# Mutating a nanobody against a glutaredoxin domain

Our target was a glutaredoxin domain-containing protein from Chloroflexota.

Target sequence: MAIDNITVYSSNMCGACEMVKAFLALRKVTFIERNVSTDLEGRKDLMKMGYATTPVTIIGDIHISGFDAKQIDKALKDLDTSKNEQP

Starting nanobody, numbered sequentially along the chain: EVQLQASGGGFVQPGGSLRLSCAASGYISSNYLIGWFRQAPGKEREFVSAISGGDDPLTYYADSVKGRFTISRDNSKNTVYLQMNSLRAEDTATYYCAPLTASALTKSASDDKYWGQGTQVTVSS

The two are predicted to dock like this:
Amino acid sequence: MAIDNITVYSSNMCGACEMVKAFLALRKVTFIERNVSTDLEGRKDLMKMGYATTPVTIIGDIHISGFDAKQIDKALKDLDTSKNEQP
Amino acid sequence: EVQLQASGGGFVQPGGSLRLSCAASGYISSNYLIGWFRQAPGKEREFVSAISGGDDPLTYYADSVKGRFTISRDNSKNTVYLQMNSLRAEDTATYYCAPLTASALTKSASDDKYWGQGTQVTVSS
């Protein structure tokens, strides 16, 4: 079974980051957090991807900037559907 | 930030119903999470229910209230509601509405401005 690849790039004093993490917790989804205030390699990775602000949530190949419950929900559902369709 | 005010608490007999309101001071965007929490005396604040913004909102409930409580919103009034049915003595608490954040869920948020005054619900014979 493939391991879900969910990463949240976050920072200190970030209200939207707090909501992304809360939403994923309510969905009982595990994720890797890269706090760019303390994780310099995470900050470099975020900038290389072309993002200047947090949060950025990566679900499979989908990048979601800011908190967007509908986009996150859809990305999670699409990931589950892809896994369910693979024998 | 949006200011949230809980109201609608009161005294009710076991088995009764009550509807709480969470009025926002301004526009609640479609990408905002609002949660209801409660705290009984001598106990830690606990999650009750949450709702997302938008026309087709996502809703969540703590196991202890599923089937008895319903969260909803009226976008024209910038207000979230918590309909509480089949109330029990253990539902007695101060109820708060607040933005749903990771710090609120992990109980690390303790700022009075974040939580506000709340509204008291007392279920007693």
């Amino acid at each position: 079974m493939a391991i879900d690849n969910i990463t949240v790039y976050s920072s200190n004093m970030c209200g939207a980051c707090e909501m992304v993490k809360a939403f994923l917790a309510l969905r009982k989804v595990t994720f890797i957090e890269r706090n760019v205030s303390t994780d310099l390699e995470g900050r470099k990775d975020l900038m290389k991807m072309g993002y200047a602000t947090t949060p950025v949530t990566i679900i499979g190949d989908i990048h979601i900037s800011g908190f967007d419950a509908k986009q996150i929900d859809k990305a999670l559902k699409d990931l589950d559907t892809s896994k369910n369709e693979q024998p | 930030e949006v200011q949230l005010q809980a109201s609608g608490g009161g005294f009710v007999q076991p088995g009764g119903s009550l509807r709480l309101s969470c009025a926002a001071s301004g526009y609640i965007s479609s990408n905002y999470l609002i949660g209801w929490f409660r705290q009984a005396p001598g106990k830690e604040r606990e999650f009750v229910s949450a709702i997302s913004g938008g026309d087709d909102p996502l809703t969540y409930y703590a196991d202890s209230v599923k089937g008895r409580f319903t969260i909803s919103r009226d976008n024209s009034k910038n207000t979230v509601y918590l309909q509480m049915n089949s109330l029990r003595a253990e539902d007695t608490a101060t109820y708060y509405c607040a933005p749903l954040t990771a710090s609120a869920l992990t109980k690390s948020a303790s700022d009075d401005k974040y939580w506000g005054q709340g509204t008291q619900v007392t279920v007693s014979s």

Every structure and binding effect you will meet here was computed, and none was measured.

## Step 1: leucine 58 to tyrosine

We began in the nanobody's CDR2, where leucine 58 to tyrosine reduced predicted binding. Leu58 had rested against the target's Phe23 and Asp73. Tyrosine brought a larger ring and a hydroxyl, but the variant could not be placed reliably on the target, so we had no new contacts to explain the loss. The starting design remained the running best.

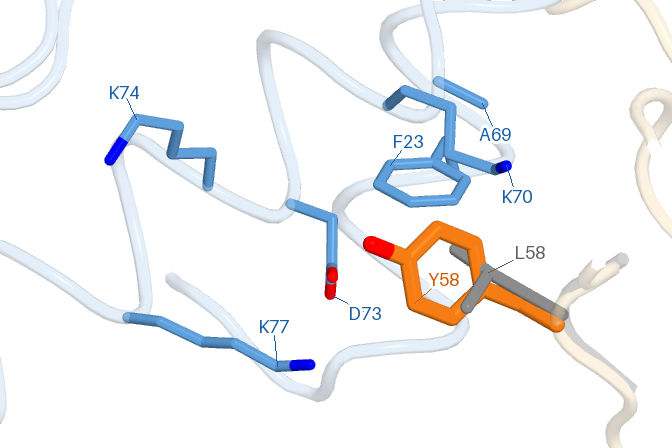
Leucine 58 to tyrosine, overlaid on the earlier pose near target Phe23 and Asp73, with the old side chain gray, the new one orange and target residues blue. In every panel, a dashed line is a polar contact in that particular model; the text follows the consensus of the predictions, so the two can differ.

## Step 2: alanine 102 to lysine

Alanine 102 to lysine, in CDR3, was predicted to be strongly deleterious. Ala102 had hydrogen-bonded through its backbone to the target's Glu18 and touched its Lys21. A long, positive side chain beside another lysine might have been unwelcome, but with the variant's position uncertain, that was only a guess. We kept alanine.

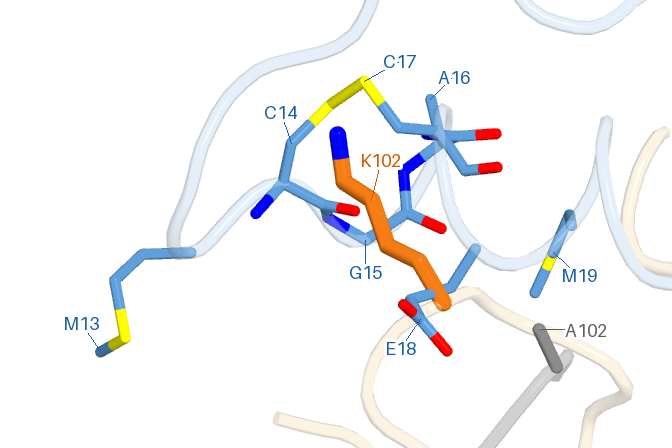
Alanine 102 to lysine, overlaid on the earlier pose near target Glu18 and Met19.

## Step 3: asparagine 31 to aspartate, leucine 105 to phenylalanine, alanine 109 to proline

Predicted binding fell when we combined asparagine 31 to aspartate, leucine 105 to phenylalanine and alanine 109 to proline. Asn31, in CDR1, had lain against the target's Phe67 and Asp68, so aspartate risked putting like charges together. In CDR3, Leu105 had met target Ala22, while Ala109 had no lasting contact. No dependable complex emerged, and we dropped all three without knowing which mattered.

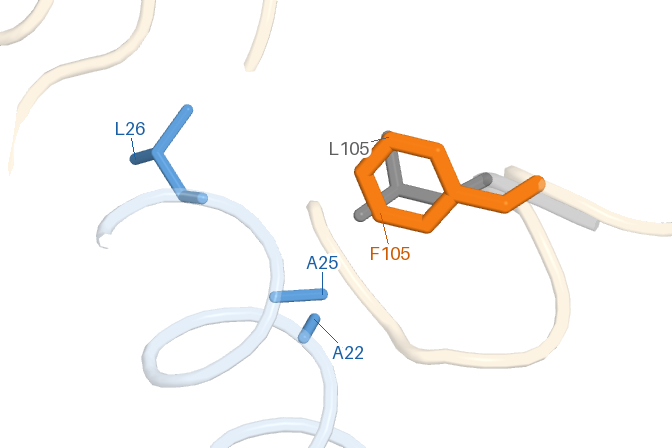
Leucine 105 to phenylalanine, with target Ala22, Ala25 and Leu26.

## Step 4: serine 52 to threonine, leucine 100 to arginine, leucine 105 to tyrosine

Next came serine 52 to threonine, leucine 100 to arginine and leucine 105 to tyrosine, which together sharply reduced predicted binding. Ser52, in CDR2, had only grazed the target's Ala69. Leu100 had covered target Ala22 and Leu26, with Leu105 also on Ala22. Charge and bulk plausibly suited that nonpolar patch poorly, though the binding geometry was unresolved. The running best stayed put.

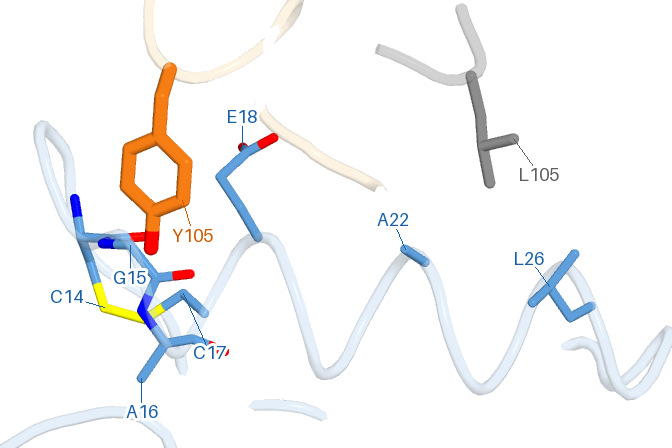
Leucine 105 to tyrosine, overlaid on the earlier pose near target Glu18, Ala22 and Leu26.

## Step 5: tyrosine 32 to leucine

Back in CDR1, tyrosine 32 to leucine was predicted to be highly deleterious. Tyr32 had leaned on the target's Met19, and aromatic rings often pair well with methionine. Perhaps leucine could not replace that flat surface, but we had no trustworthy arrangement to check. Tyrosine stayed.

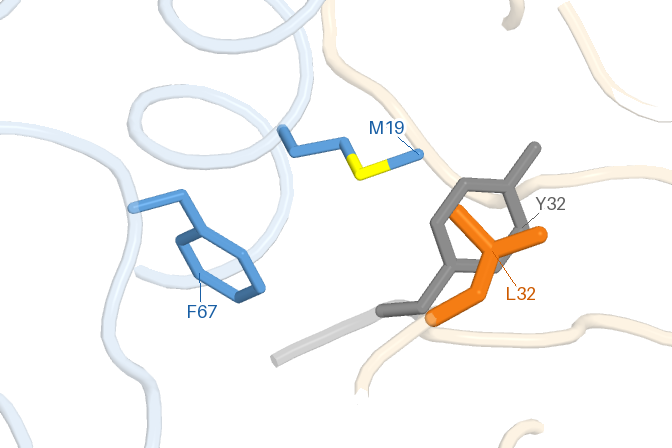
Tyrosine 32 to leucine, overlaid on the earlier pose beside target Met19 and Phe67.

## Step 6: leucine 33 to arginine, serine 52 to glutamine, serine 103 to glycine

Leucine 33 to arginine, serine 52 to glutamine and serine 103 to glycine jointly lowered predicted binding. Leu33, in CDR1, had sat against the target's Phe23 and Phe67, an awkward place to bury a charge. Glutamine lengthened a side chain near target Ala69, and glycine removed the hydroxyl with which Ser103 had hydrogen-bonded to target Glu18. Any of these could have contributed; the variant's placement was unclear, and we set it aside.

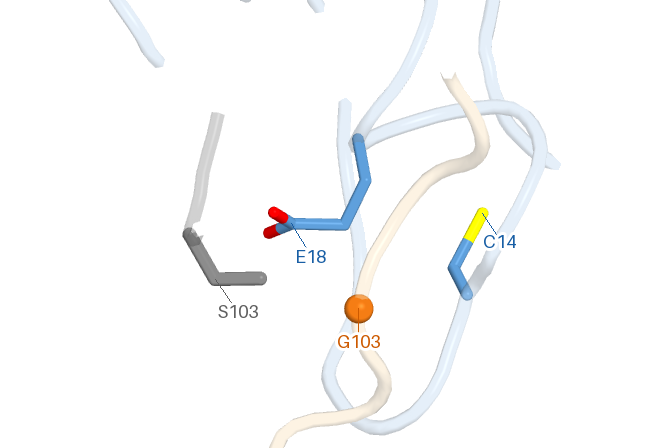
Serine 103 to glycine, overlaid on the earlier pose near target Cys14 and Glu18.

## Step 7: tyrosine 32 to methionine

With tyrosine 32 to methionine, predicted binding was reduced, though less than with leucine. Again we got no reliable complex. Both replacements were hydrophobic, which suggested that the site beside the target's Met19 needed something more, perhaps the ring. We retained Tyr32.

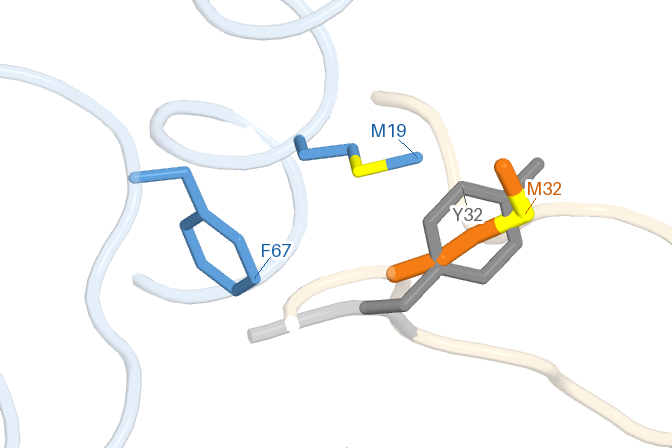
Tyrosine 32 to methionine, with target Met19 and Phe67.

## Step 8: asparagine 31 to aspartate, leucine 33 to proline

Pairing asparagine 31 to aspartate with leucine 33 to proline cut predicted binding severely. Aspartate again threatened to repel the target's Asp68, while proline constrained the backbone and took away the leucine that had reached target Phe23 and Phe67. These remained suspicions, since the model found no convincing way to dock the variant. Neither mutation was kept.

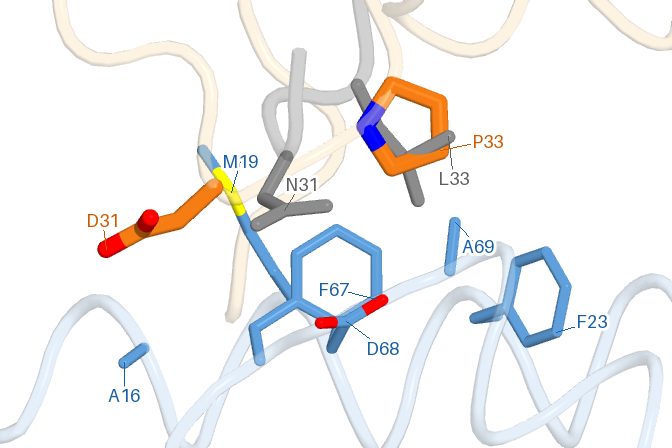
Leucine 33 to proline and asparagine 31 to aspartate, overlaid on the earlier pose near target Phe23, Phe67 and Asp68.

## Step 9: serine 52 to valine

Serine 52 to valine improved predicted binding. Where serine had just brushed the target's Ala69, valine nestled against Phe23, Phe67 and Ala69. A small, branched, nonpolar side chain apparently filled space that serine had left open. The nanobody's Leu33 also gained contact with target Leu26, and its Leu58 with target Lys70. This became the running best.

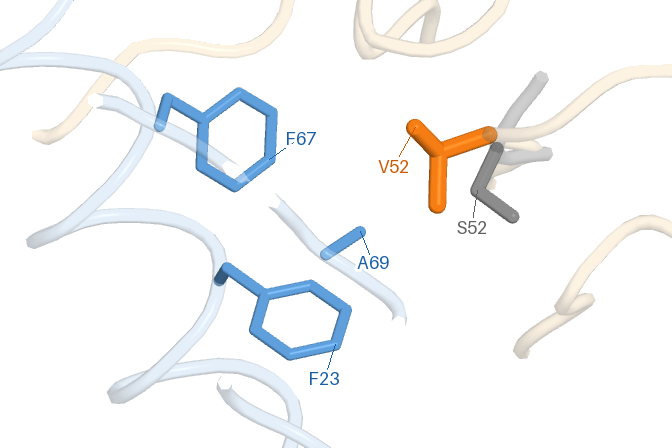
Serine 52 to valine, with target Phe23, Phe67 and Ala69.

## Step 10: leucine 58 to asparagine

On that background, leucine 58 to asparagine was predicted to be deleterious. Leucine had spanned the target's Phe23, Ala69, Lys70 and Asp73; asparagine offered only a hydrogen bond to Asp73. Hydrogen bonds also disappeared between nanobody Asn31 and the target's Ala69 backbone, and between the nanobody's Asp56 backbone and target Lys70. The new bond seemingly could not pay for those losses, so leucine stayed.

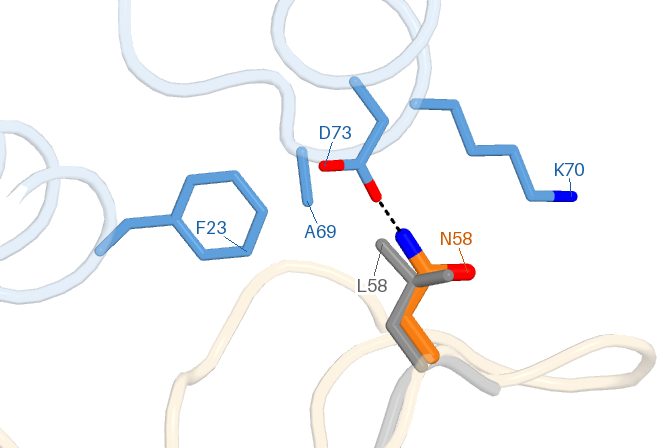
Leucine 58 to asparagine, with target Phe23, Ala69, Lys70 and Asp73.

## Step 11: leucine 33 to phenylalanine

Leucine 33 to phenylalanine was predicted to be beneficial. Notice that its target partners did not change: Met19, Ala22, Phe23, Leu26 and Phe67. The larger ring probably filled the same hydrophobic hollow more completely, and the nanobody's Leu105 now reached target Leu26 too. Phe33 joined Val52 in the running best.

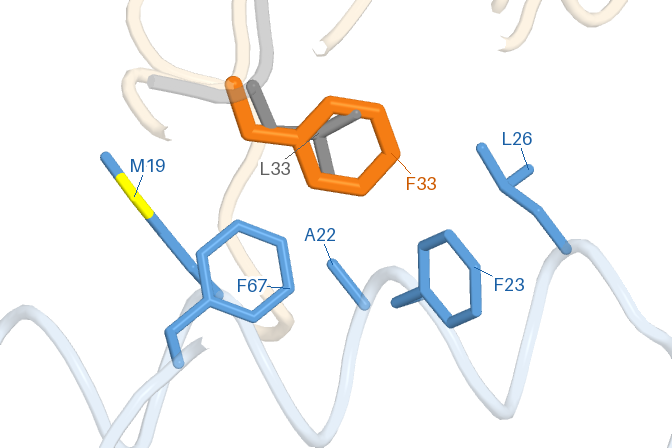
Leucine 33 to phenylalanine, among target Met19, Ala22, Phe23, Leu26 and Phe67.

## Step 12: leucine 58 to tyrosine, lysine 107 to glycine

Leucine 58 to tyrosine, now with lysine 107 to glycine, improved predicted binding. Tyr58 kept leucine's contacts with the target's Phe23, Ala69 and Asp73, reached Lys70, and hydrogen-bonded to Asp73. Position 107, in CDR3, made no persistent contact either way.

Remember that tyrosine alone had reduced predicted binding in step 1. Val52 and Phe33 may have changed its setting, or glycine may have helped through the loop's shape; we could not separate these explanations. Both mutations went forward.

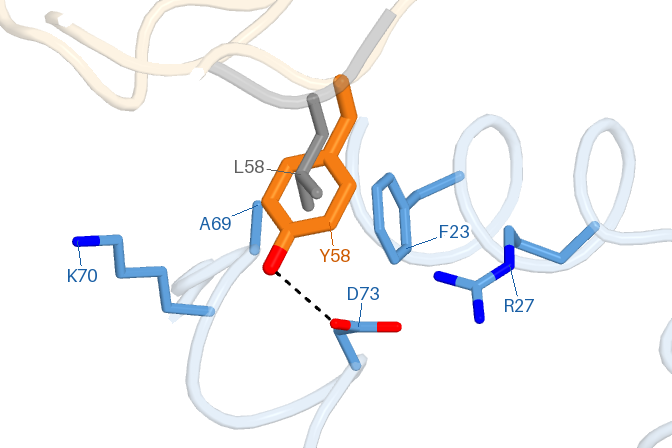
Leucine 58 to tyrosine, with target Phe23, Ala69, Lys70 and Asp73.

## Step 13: alanine 102 to lysine, serine 108 to arginine, alanine 109 to isoleucine

Predicted binding rose with alanine 102 to lysine, serine 108 to arginine and alanine 109 to isoleucine, all in CDR3. Lys102 preserved the backbone hydrogen bonds to the target's Glu18 and the contact with Lys21, and extended to Ala25. The nanobody's Ser103 regained a hydrogen bond to Glu18 seen in the starting design. Positions 108 and 109 had no consistent target contact before or after.

So the lysine of step 2 was acceptable in this company, and the contacts did not reveal why. All three entered the running best, with the credit undivided.

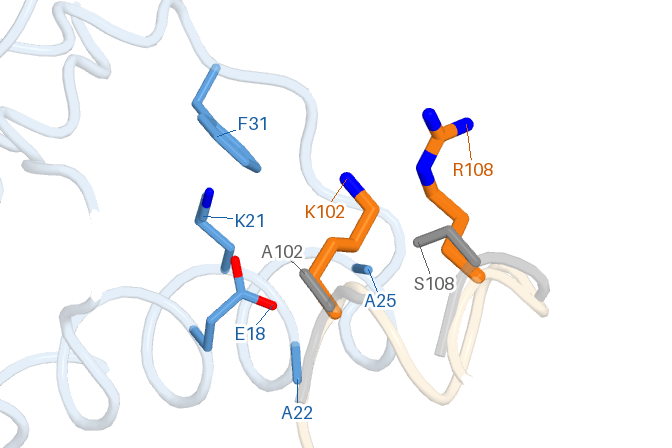
Alanine 102 to lysine and serine 108 to arginine, with target Glu18, Lys21 and Ala25.

## Step 14: leucine 105 to tyrosine

Taken alone, leucine 105 to tyrosine greatly reduced predicted binding. Leucine had fitted against the target's Ala22 and Leu26; tyrosine lost Ala22 and lay on Ala25 and Leu26 instead. The ring was probably too bulky for leucine's place on this helix, in keeping with steps 3 and 4. We kept Leu105.

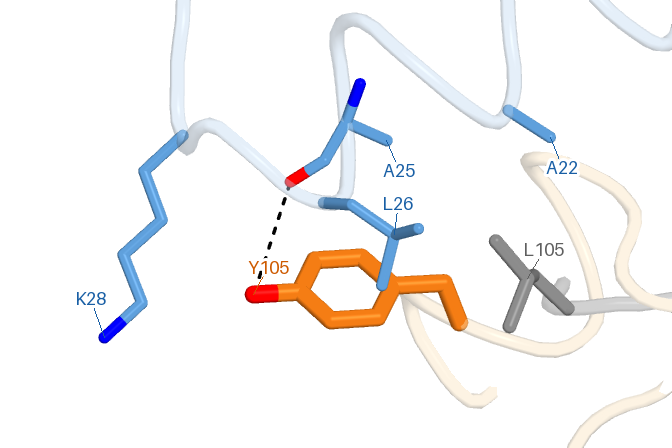
Leucine 105 to tyrosine, with target Ala22, Ala25 and Leu26.

## Step 15: phenylalanine 33 to serine, tyrosine 58 to tryptophan, lysine 102 to arginine

The combination of phenylalanine 33 to serine, tyrosine 58 to tryptophan and lysine 102 to arginine was predicted to be very deleterious. Serine removed the ring from the hollow around the target's Phe23, tryptophan lacked the hydroxyl suited to target Asp73, and arginine enlarged the side chain beside target Lys21. The emptied hollow was a natural suspect, but without a credible complex or separate tests we could not assign blame. The running best stood.

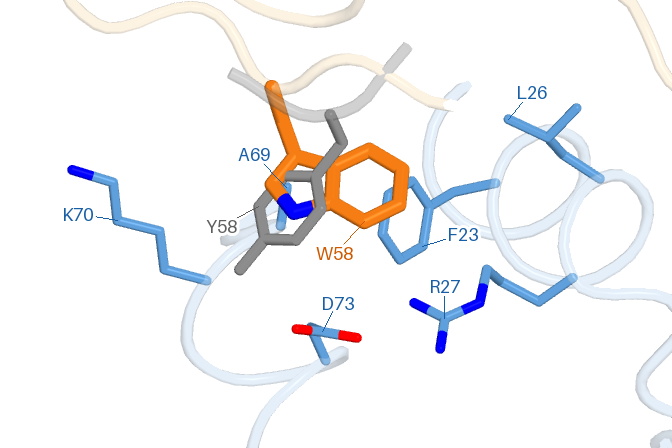
Tyrosine 58 to tryptophan, with target Phe23, Lys70 and Asp73.

## Step 16: asparagine 31 to phenylalanine, tyrosine 58 to histidine

Asparagine 31 to phenylalanine, together with tyrosine 58 to histidine, reduced predicted binding. Asn31 had contacted the target's Phe67 and Asp68 and hydrogen-bonded to its Ala69 backbone; phenylalanine lost that bond and merely skimmed the other two residues. His58 still met target Phe23, Ala69 and Asp73, but gave up Lys70 and the hydrogen bond to Asp73. Either loss could have mattered, and we kept neither mutation.

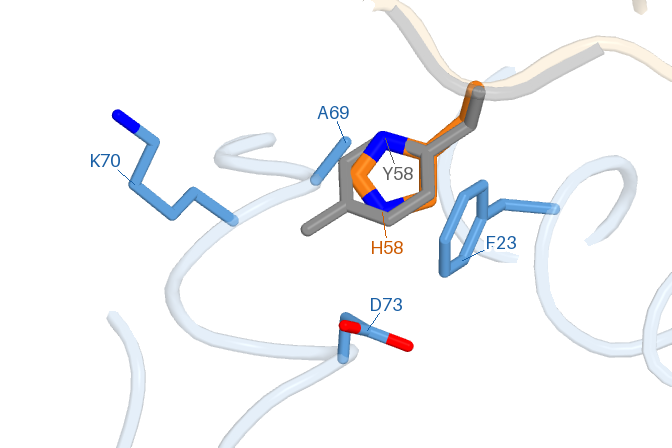
Tyrosine 58 to histidine, with target Phe23, Ala69, Lys70 and Asp73.

## The final design

The best design overall came from step 13 and carried Phe33, Val52, Tyr58, Lys102, Gly107, Arg108 and Ile109. Its predicted binding was greatly improved over the start, and its interface was modelled with confidence.

Final sequence: EVQLQASGGGFVQPGGSLRLSCAASGYISSNYFIGWFRQAPGKEREFVSAIVGGDDPYTYYADSVKGRFTISRDNSKNTVYLQMNSLRAEDTATYYCAPLTKSALTGRISDDKYWGQGTQVTVSS

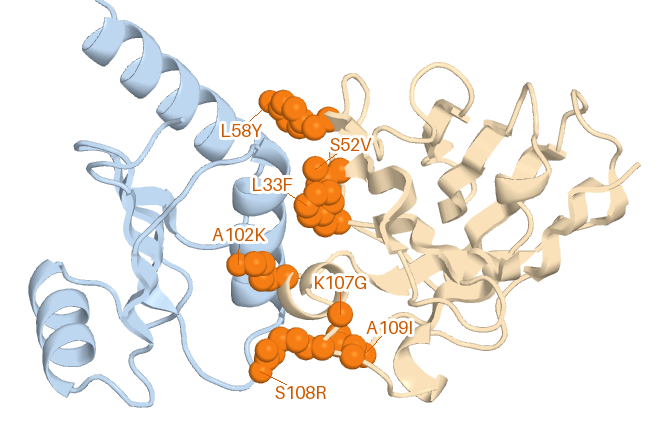
The final complex, with the target pale blue, the nanobody pale orange and side chains that differ from the start as orange spheres.

So what did this target want? Above all, the predictions favored close hydrophobic packing on its Met19, Ala22, Phe23, Leu26 and Phe67. The clearest gains came from an aromatic ring at nanobody position 33 and a small, branched, nonpolar residue at 52. Around them, Tyr32 covered target Met19, Leu100 and Leu105 covered Ala22 and Leu26, and the untested framework residues Phe47 and Tyr60 also met Leu26.

At the edges, the favored design added hydrogen bonds: Asn31 to the target's Ala69 backbone, Tyr58 to its Asp73, and Ser103 and the backbone of 102 to its Glu18. Tyr58 and Lys102 were favored only in later backgrounds and alongside other mutations, so neither was a gain we could count on elsewhere.

The predictions argued against replacing the ring at 32 with leucine or methionine, trading packing at 58 for a lone hydrogen bond, and putting tyrosine at 105. More tentatively, because these came only in combinations, they disfavored aspartate or phenylalanine at 31, arginine at 100, and arginine, serine or proline at 33.